# Mutating a minibinder against a response regulatory domain

The site on this response regulatory domain-containing protein posed a problem of mixed chemistry. Aliphatic and aromatic side chains, spread over helices and loops, lay among acidic residues and exposed backbone groups. A binder had to cover the oily surface while accommodating the polar atoms beside it. All structures and binding effects described here were predicted by computation, and none was measured in a laboratory.

Target sequence: MKVLIVQHDQTLARLWGRHLKSRGAEVRVASGQEAATRVMLEEQIDVIVLDLMLAEGSALAVADFASYRQPHCRVVFVTDTAVFSDGSIFRHCGNACAYLPSATAPADLVAMVEHYGAHCAP

Starting binder, 67 residues: QHFSPLRGLRDENGKIVLLGAGPPELYDEAEAEFKKAAGDNKEALAFIEKNFKLMRAAFEKYKEFFQ

Here is the predicted structure of the unmutated complex.
């Protein structure tokens, strides 16, 4: 399973990356929209862990590009903004499968990523 | 594969197709629906406006890959 983490906070990206790698995932890290787009042009990604609040670019643009270029890819949004706390505003994001707080325990985030990645085997 | 920013895959195949290769008019409709969900929350509205501006720019920059 190949996971792309799109997160400008390097400490958080490394934390999530370590937990995912310990479960056997291949992990790629991009700090923003441009880097994430380039990864998706070169590699097939099974799950994107996507910070809603990017310092560079737009999380919606990343998810949008993925839905076209990586049709089997699933998106797990992560944010700590209360504005979208129930996730209803993302009801229209087709490849979005989860909406998690940034403070979500790494084990829970990994479980969500493994859940959505499990159907990629066939 | 054709893409509809807000309703594509869920409307076509029971899977929701996210934003991208659709015409700019679909971005306008999508933005309006996001703004409706945000109501008068100024922080949410600013987020939506910033993101849709960047999405339109990304569509133009990468449109050969959105075919």
């Amino acid at each position: 399973m190949k996971v792309l983490i799109v997160q400008h906070d390097q400490t958080l990206a490394r934390l999530w990356g370590r937990h995912l790698k310990s479960r056997g995932a291949e992990v790629r890290v991009a700090s923003g929209q441009e880097a994430a787009t380039r990864v998706m042009l070169e590699e097939q990604i099974d799950v994107i862990v996507l910070d809603l609040m990017l310092a560079e670019g737009s999380a919606l643009a990343v998810a949008d590009f993925a839905s076209y270029r990586q049709p089997h890819c699933r998106v797990v949004f992560v944010t700590d903004t209360a504005v979208f706390s129930d996730g209803s505003i993302f009801r229209h994001c087709g490849n979005a499968c989860a909406y998690l707080p940034s403070a979500t325990a790494p084990a829970d985030l990994v479980a969500m990523v493994e859940h959505y990645g499990a159907h990629c085997a066939p | 594969q054709h893409f509809s920013p807000l309703r594509g895959l869920r409307d076509e195949n029971g899977k929701i197709v996210l934003l991208g290769a659709g015409p700019p008019e679909l971005y306008d409709e999508a933005e309006a629906e996001f703004k409706k969900a945000a109501g008068d929350n100024k922080e949410a509205l600013a987020f939506i406006e910033k993101n849709f501006k960047l999405m339109r720019a990304a569509f133009e920059k990468y449109k050969e890959f959105f075919q």

The starting binder reached the site mainly through its second helix and the tail that followed, with further contacts from its first helix and long N-terminal loop. Each round was compared with the baseline, the best design up to that point.

## Round 1: L to F at position 19

The loop mutation L to F at position 19 was predicted to improve binding. L19 had only grazed target D64, whereas F19 made a backbone hydrogen bond to target S67. The pose shifted, adding a backbone hydrogen bond from binder G22 to target Y68 and packing of binder Y27 and F34 on target D64 and C93, respectively. The gain probably reflected this broader reseating, and F19 entered the baseline.

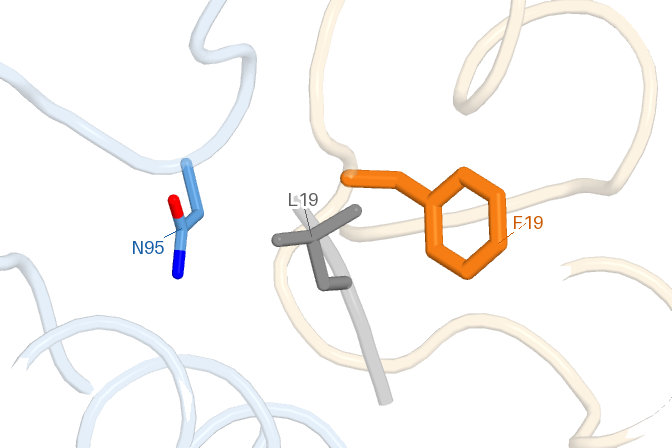
L to F at position 19 near target N95, with the old binder laid onto the new pose, the old side chain gray, the new one orange and the target blue. Each close-up shows one of several predicted models, with close polar atoms joined by dashes; the text follows the consensus of the predictions, so the two can differ.

## Round 2: F to M at position 3, F to Y at positions 19 and 66

The variant with F to M at position 3 and F to Y at positions 19 and 66 was expected to bind more tightly. Neither residue at position 3 held a steady contact. Y19 gave up the bond to target S67 and brushed G94, while Y66, in the tail, kept its packing on target F65 and Y68. Binder F34 left target C93 as the pose moved. These contacts did not explain the gain, but all three mutations were carried forward.

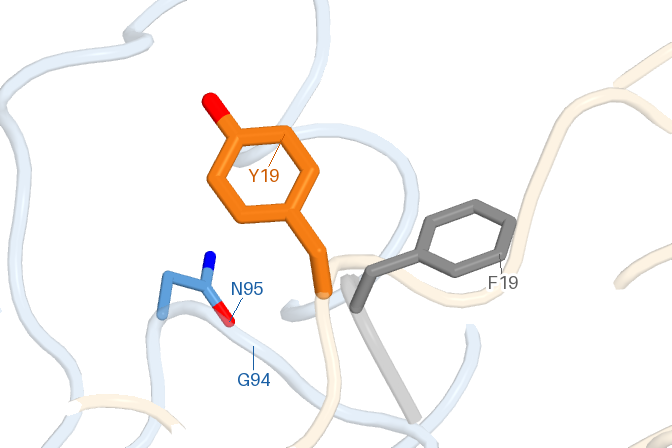
F to Y at position 19, with target G94 and N95.

## Round 3: L to A at position 6, R to Q at 7, A to G at 58

For predicted binding, L to A at position 6, R to Q at 7 and A to G at 58 were together detrimental. Position 6 lost a faint contact with target C97, position 7 remained unengaged, and position 58 still grazed target Q33. Glycine may have loosened the second helix, and the pose did shift, but no cause was isolated. The baseline was retained.

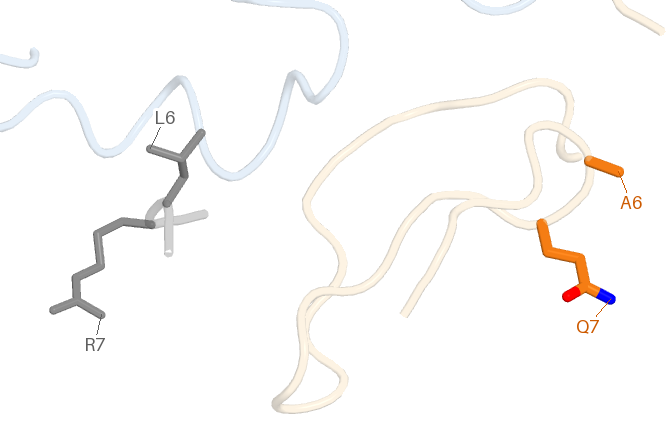
L to A at position 6 and R to Q at 7, with the old binder laid onto the new pose and no target residue near enough to draw.

## Round 4: L to F at position 18, N to H at 51, F to L at 65

Combining L to F at position 18, N to H at 51 and F to L at 65 gave much weaker predicted binding. N51, in the second helix, had hydrogen-bonded to target S58 and the backbone of A59 and L60. H51 kept a bond to S58 but lost the backbone interactions, suggesting that the compact amide fitted this turn better. L65 lost the packing on target L41 and F65, and binder Y62 also left L41. New contacts from F18 to target D64, H92 and C93 apparently did not compensate, and the variant was dropped.

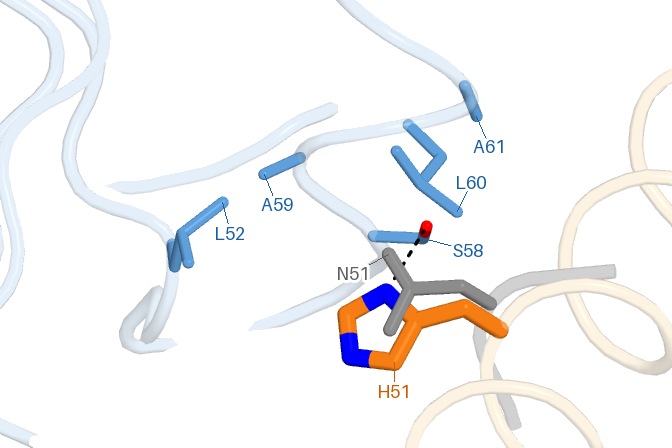
N to H at position 51, with target L52 and S58 through A61.

## Round 5: Y to F at position 66

With Y to F at position 66, predicted binding moved sharply downward. Both rings packed on target F65 and Y68, so apart from a shift in pose, the contacts offered no explanation. This isolated reversion nevertheless showed that the hydroxyl mattered in the model and suggested that Y66 had contributed in round 2. Tyrosine stayed.

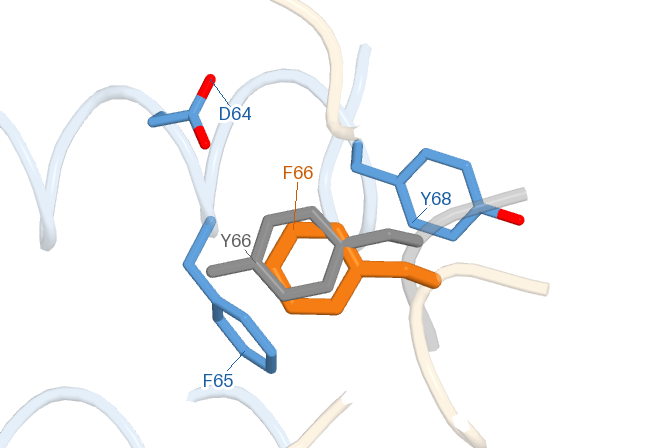
Y to F at position 66, with target D64, F65 and Y68.

## Round 6: R to Y at position 10, L to A at 54, Y to L at 66

Computed affinity following R to Y at position 10, L to A at 54 and Y to L at 66 turned out far lower. No reliable binding geometry emerged, so new contacts could not be assigned. R10 had lacked a steady partner, but L54 had covered target G57 and S58, and Y66 had lain against target F65 and Y68. Shrinking both plausibly removed needed packing. None of the mutations was kept.

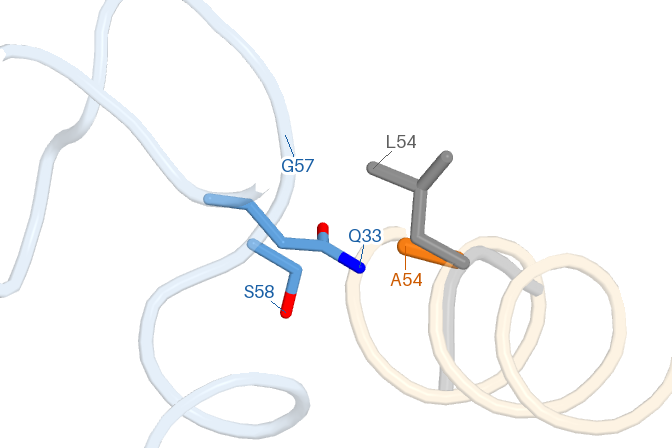
L to A at position 54, with target Q33, G57 and S58.

## Round 7: L to Q at position 9, L to F at 18, A to G at 21

Three loop mutations, L to Q at position 9, L to F at 18 and A to G at 21, left predicted binding about the same. Position 9 remained unengaged. In a shifted pose, F18 packed on target H92 and G94, where leucine had only brushed G94, while position 21 traded packing on target D64 for a faint touch on Y68. These effects may have cancelled, and the baseline stood.

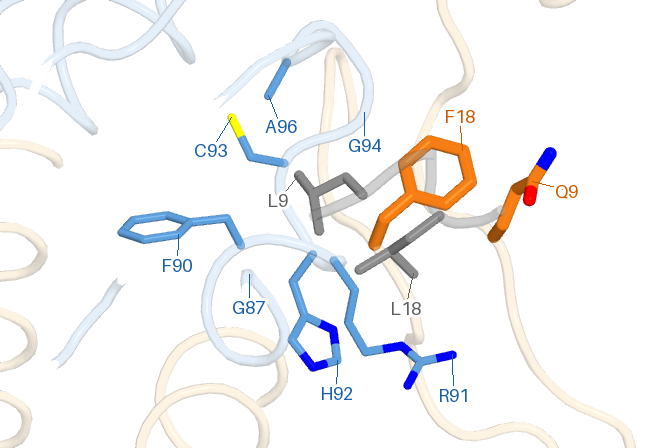
L to F at position 18 and L to Q at 9, with target residues including H92, C93 and G94.

## Round 8: L to V at position 9, Y to S at 27, F to M at 47

The variant carrying L to V at position 9, Y to S at 27 and F to M at 47 was expected to bind less tightly. Serine, much shorter than tyrosine, lost the first helix's hydrogen bond to target D64. F47 had occupied a hydrophobic patch of target L52, M53, L60, F84 and I89, whereas the flexible M47 met M53, T81, V83 and F84 in a different pose. V9 merely grazed target Y116. Losing either aromatic residue could have caused the decline, and the baseline was kept.

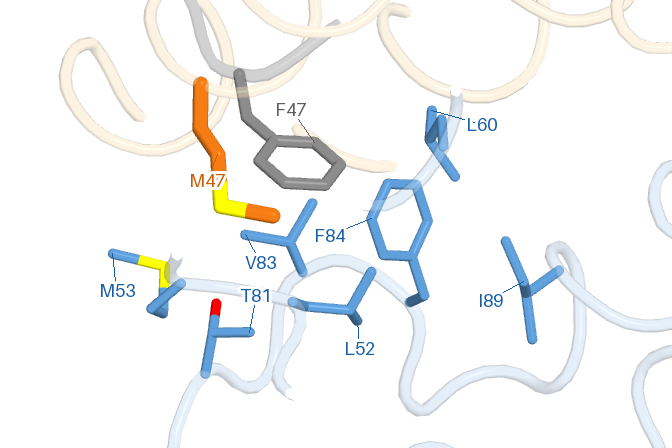
F to M at position 47, with target residues including L52, M53, L60, F84 and I89.

## Round 9: I to V at position 48

As far as predicted binding went, I to V at position 48 was neutral. I48, in the second helix, had no steady target partner, and V48 only brushed target I89. The position appeared peripheral, and valine was not adopted.

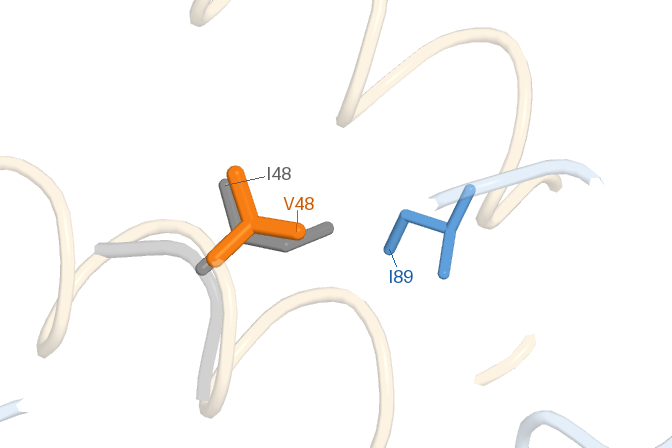
I to V at position 48, with target I89.

## Round 10: L to A at position 18, N to D at 51, L to F at 54

The likely result of L to A at position 18, N to D at 51 and L to F at 54 was much worse binding. In a shifted pose, A18 packed on target H92, and F54 covered target G57 and S58 as leucine had. D51 kept a hydrogen bond to target S58 but lost those to the A59 and L60 backbone. Aspartate lacks the amide donor and adds a charge that is costly to bury, making it a plausible, though unisolated, cause. The variant was set aside.

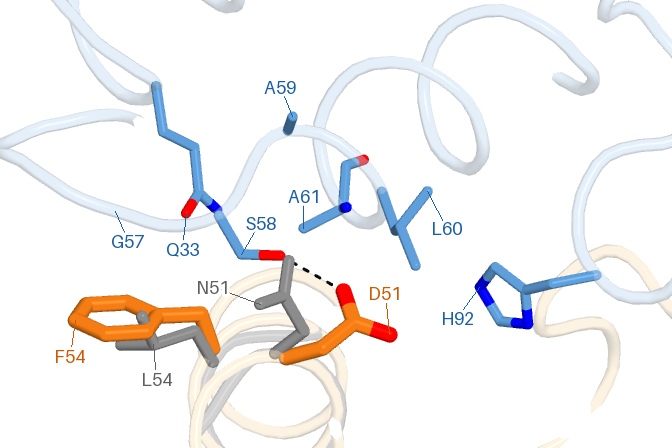
N to D at position 51 and L to F at 54, with target residues including G57 through A61.

## Round 11: F to L at position 34

F to L at position 34 moved predicted binding in neither direction. The ring, on the first helix, had packed on target L60, I89 and H92, while leucine made no steady contact in the shifted pose. That packing apparently contributed little, but F34 remained in the baseline.

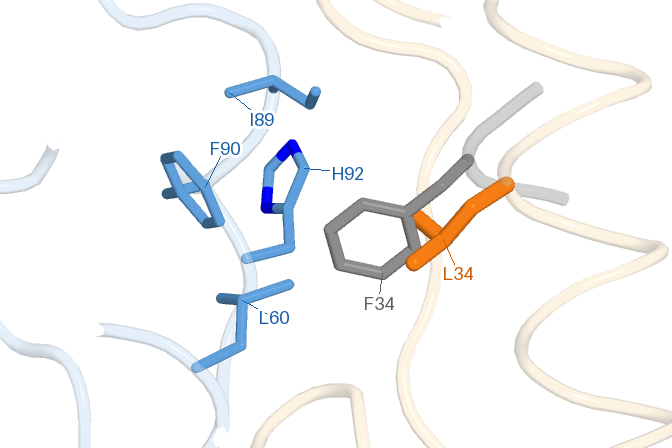
F to L at position 34, with target L60, I89, F90 and H92.

## Round 12: P to F at position 5

Modelled affinity following P to F at position 5 turned out higher. Proline had made no steady contact. With the pose adjusted, F5 packed on target L60, A63, D64, F77 and C93 and formed a backbone-to-backbone hydrogen bond with G94. The ring probably filled an underused, largely hydrophobic pocket, and replacing proline also supplied a backbone NH. F5 joined the baseline.

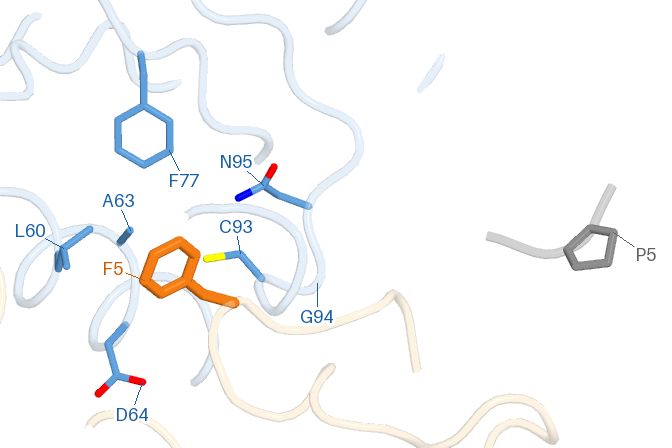
P to F at position 5, with the old binder laid onto the new pose and target residues including L60, A63, D64, F77 and C93.

## Round 13: M to F at position 3, L to V at 6, Y to F at 66

Together, M to F at position 3, L to V at 6 and Y to F at 66 were predicted to weaken binding greatly. M3 had packed on target G94 and L6 had grazed target D64, but neither replacement held a contact. F66 still packed on target F65 and Y68. As the pose moved, binder A37 reached target I89, while binder F5 lost target F77 and its bond to G94. Round 5 made position 66 a likely contributor. The baseline was unchanged.

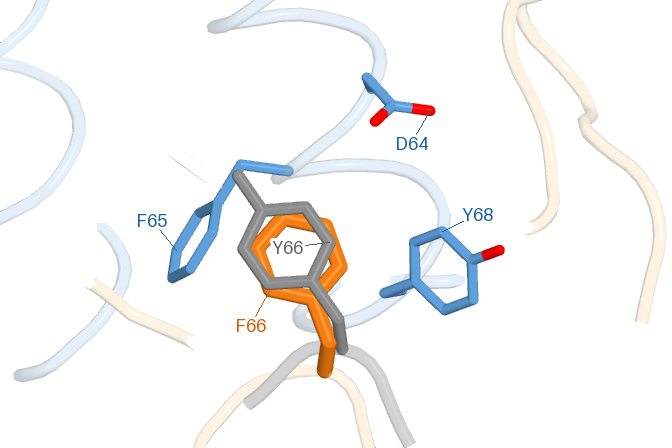
Y to F at position 66, with target D64, F65 and Y68.

## Round 14: Y to F at position 66

The variant with only Y to F at position 66 was expected to bind far less tightly. Packing on target F65 and Y68 persisted, but binder F5 lost target D64, C93 and the bond to G94. The hydroxyl may have influenced the seating of the whole binder, although no partner for it was evident. Y66 was retained.

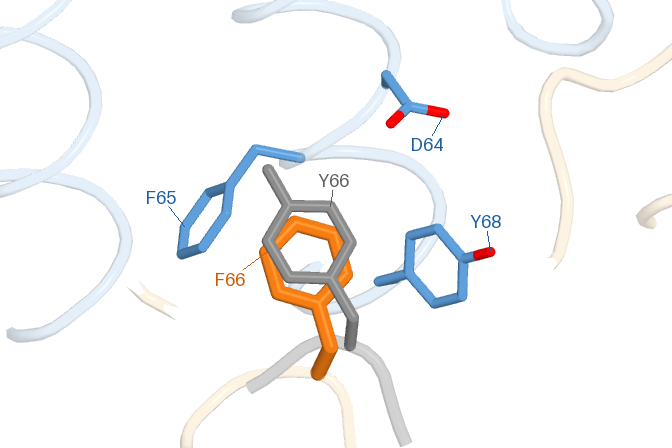
Y to F at position 66, beside target D64, F65 and Y68.

## Round 15: M to K at position 3, A to G at 44, Y to F at 62

The set of M to K at position 3, A to G at 44 and Y to F at 62 was strongly detrimental to predicted binding. Y62, in the second helix, had hydrogen-bonded to target E34 while packing on T37, L41 and F65. Without the hydroxyl, F62 lost the bond and also left target F65. K3 lost target G94, and G44 only grazed target V83 and F84, where alanine had packed on F84. Binder F5 also slipped off target D64. Any of these losses could have contributed, and the set was dropped.

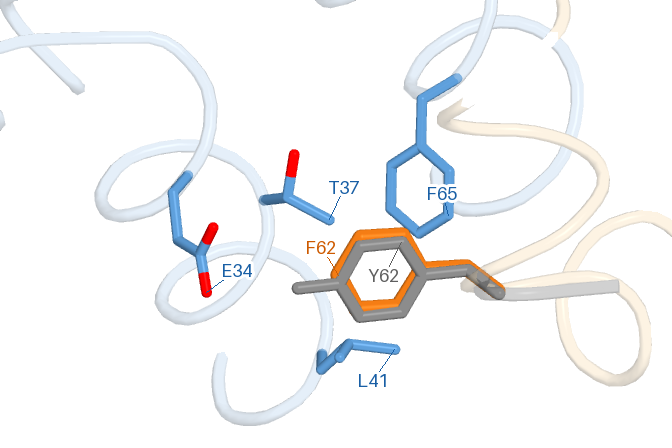
Y to F at position 62, with target E34, T37, L41 and F65.

## Round 16: R to E at position 7, L to H at 9, K to R at 61

Worse binding was the prediction for R to E at position 7, L to H at 9 and K to R at 61. R61 preserved the salt bridge to target E34. In the loop, R7 had brushed target Y68 and L9 had packed on target H92, but both replacements only grazed G94. The shifted pose gave binder A21 and G22 backbone bonds to target Y68 and put binder F34 on H92, yet pulled binder F5 off target L60, A63 and D64. That loss probably outweighed the gains, and the baseline stood.

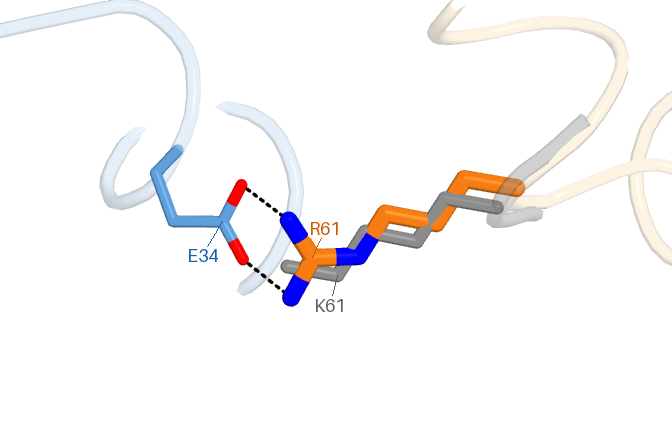
K to R at position 61, with target E34.

## Round 17: L to V at position 6

L to V at position 6 sent predicted binding downward. Leucine had only grazed target D64, and valine made no steady contact. Binder F34 gained target H92 as the pose shifted, but binder F5 lost target F77. The β-branched valine may have altered the loop that presented F5, so L6 stayed.

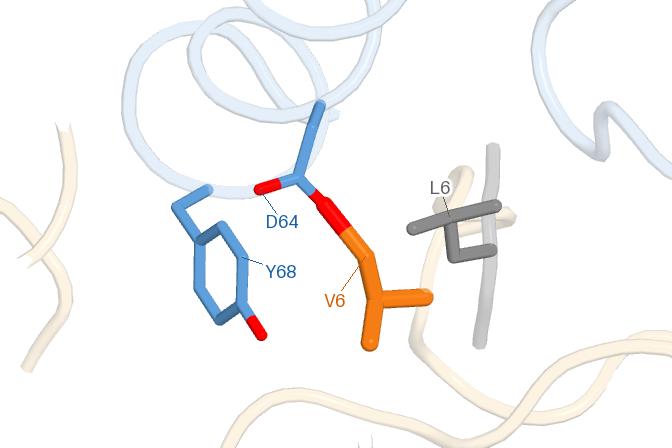
L to V at position 6, with target D64 and Y68.

## Round 18: M to F at position 3, E to Y at 33, F to Y at 65

Computed affinity following M to F at position 3, E to Y at 33 and F to Y at 65 turned out higher. Where M3 had packed only on target G94, F3 nestled among target A66, S67, C73, V75, A96 and C97 and formed a backbone-to-backbone hydrogen bond with P71. Position 33, in the first helix, remained unengaged, and Y65 kept the packing on target L41 and F65. Burial of F3 was the most visible explanation, but it was not isolated, and the same residue had found no partner in round 13. All three mutations entered the baseline.

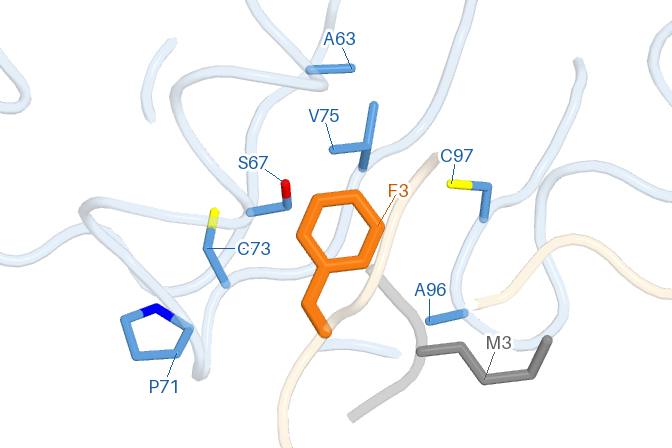
M to F at position 3, with the old binder laid onto the new pose and target residues including S67, P71, C73, V75 and C97.

## Round 19: N to S at position 51, F to M at 52, Y to F at 62

N to S at position 51, F to M at 52 and Y to F at 62 were predicted to worsen binding greatly. The shorter S51 still bonded to target S58 but no longer to the L60 backbone, and M52 lost a faint contact with target L60. F62 lost the bond to target E34 and the packing on L41 and F65, keeping only T37. Binder F3 also lost its bond to target P71. Weakening both polar anchors of the second helix was a likely cause, and the variant was not kept.

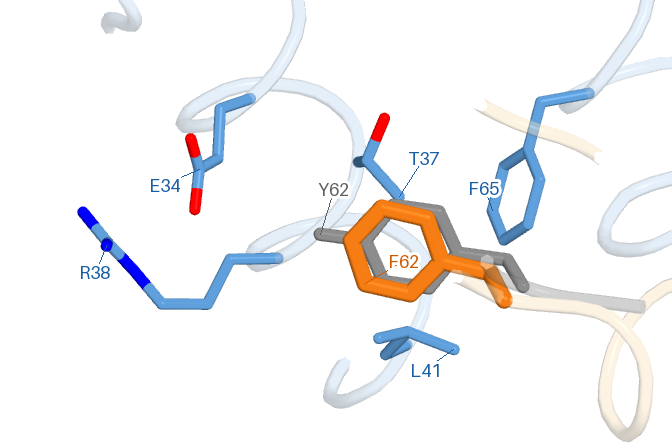
Y to F at position 62, with target E34, T37, R38, L41 and F65.

## The final design and what the predictions favored

The round 18 design was the best overall, with a confidently modelled interface and far stronger predicted binding than the start. It differed from the start at F5, Y19, Y33, Y65 and Y66, with position 3 having returned to phenylalanine.

Final sequence: QHFSFLRGLRDENGKIVLYGAGPPELYDEAEAYFKKAAGDNKEALAFIEKNFKLMRAAFEKYKEYYQ

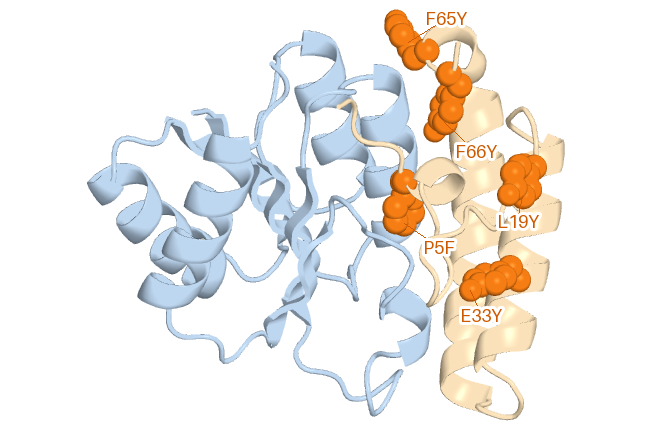
The final complex, with the target pale blue, the binder pale orange and the side chains that differ from the start as orange spheres.

The predictions favored aromatic anchors at both ends of the binder. At the N-terminus, F5 filled the pocket around target L60, F77 and C93, and F3, less consistently, occupied the one around target C73, V75 and C97. At the C-terminus, they favored tyrosine at position 66 against target F65 and Y68, and accepted either phenylalanine or tyrosine at 65 against target L41 and F65.

Between these ends, the preferred designs held F47 on the hydrophobic patch around target M53 and F84, with L54 over target G57 and S58 and M55 on target L60 and A61. Polar sites were matched by the N51 amide at the turn from target S58 to L60, Y27 at target D64, and Y62 and a positive residue at 61 beside target E34. Support for these residues came from contacts and combined mutations, so their individual contributions remained uncertain.

The clearest substitutions to avoid were phenylalanine at position 66 and valine at 6, each unfavorable alone. The predictions also disfavored variants that replaced N51, removed the Y62 hydroxyl or displaced F5, whereas conservative changes at positions 34 and 48 were tolerated.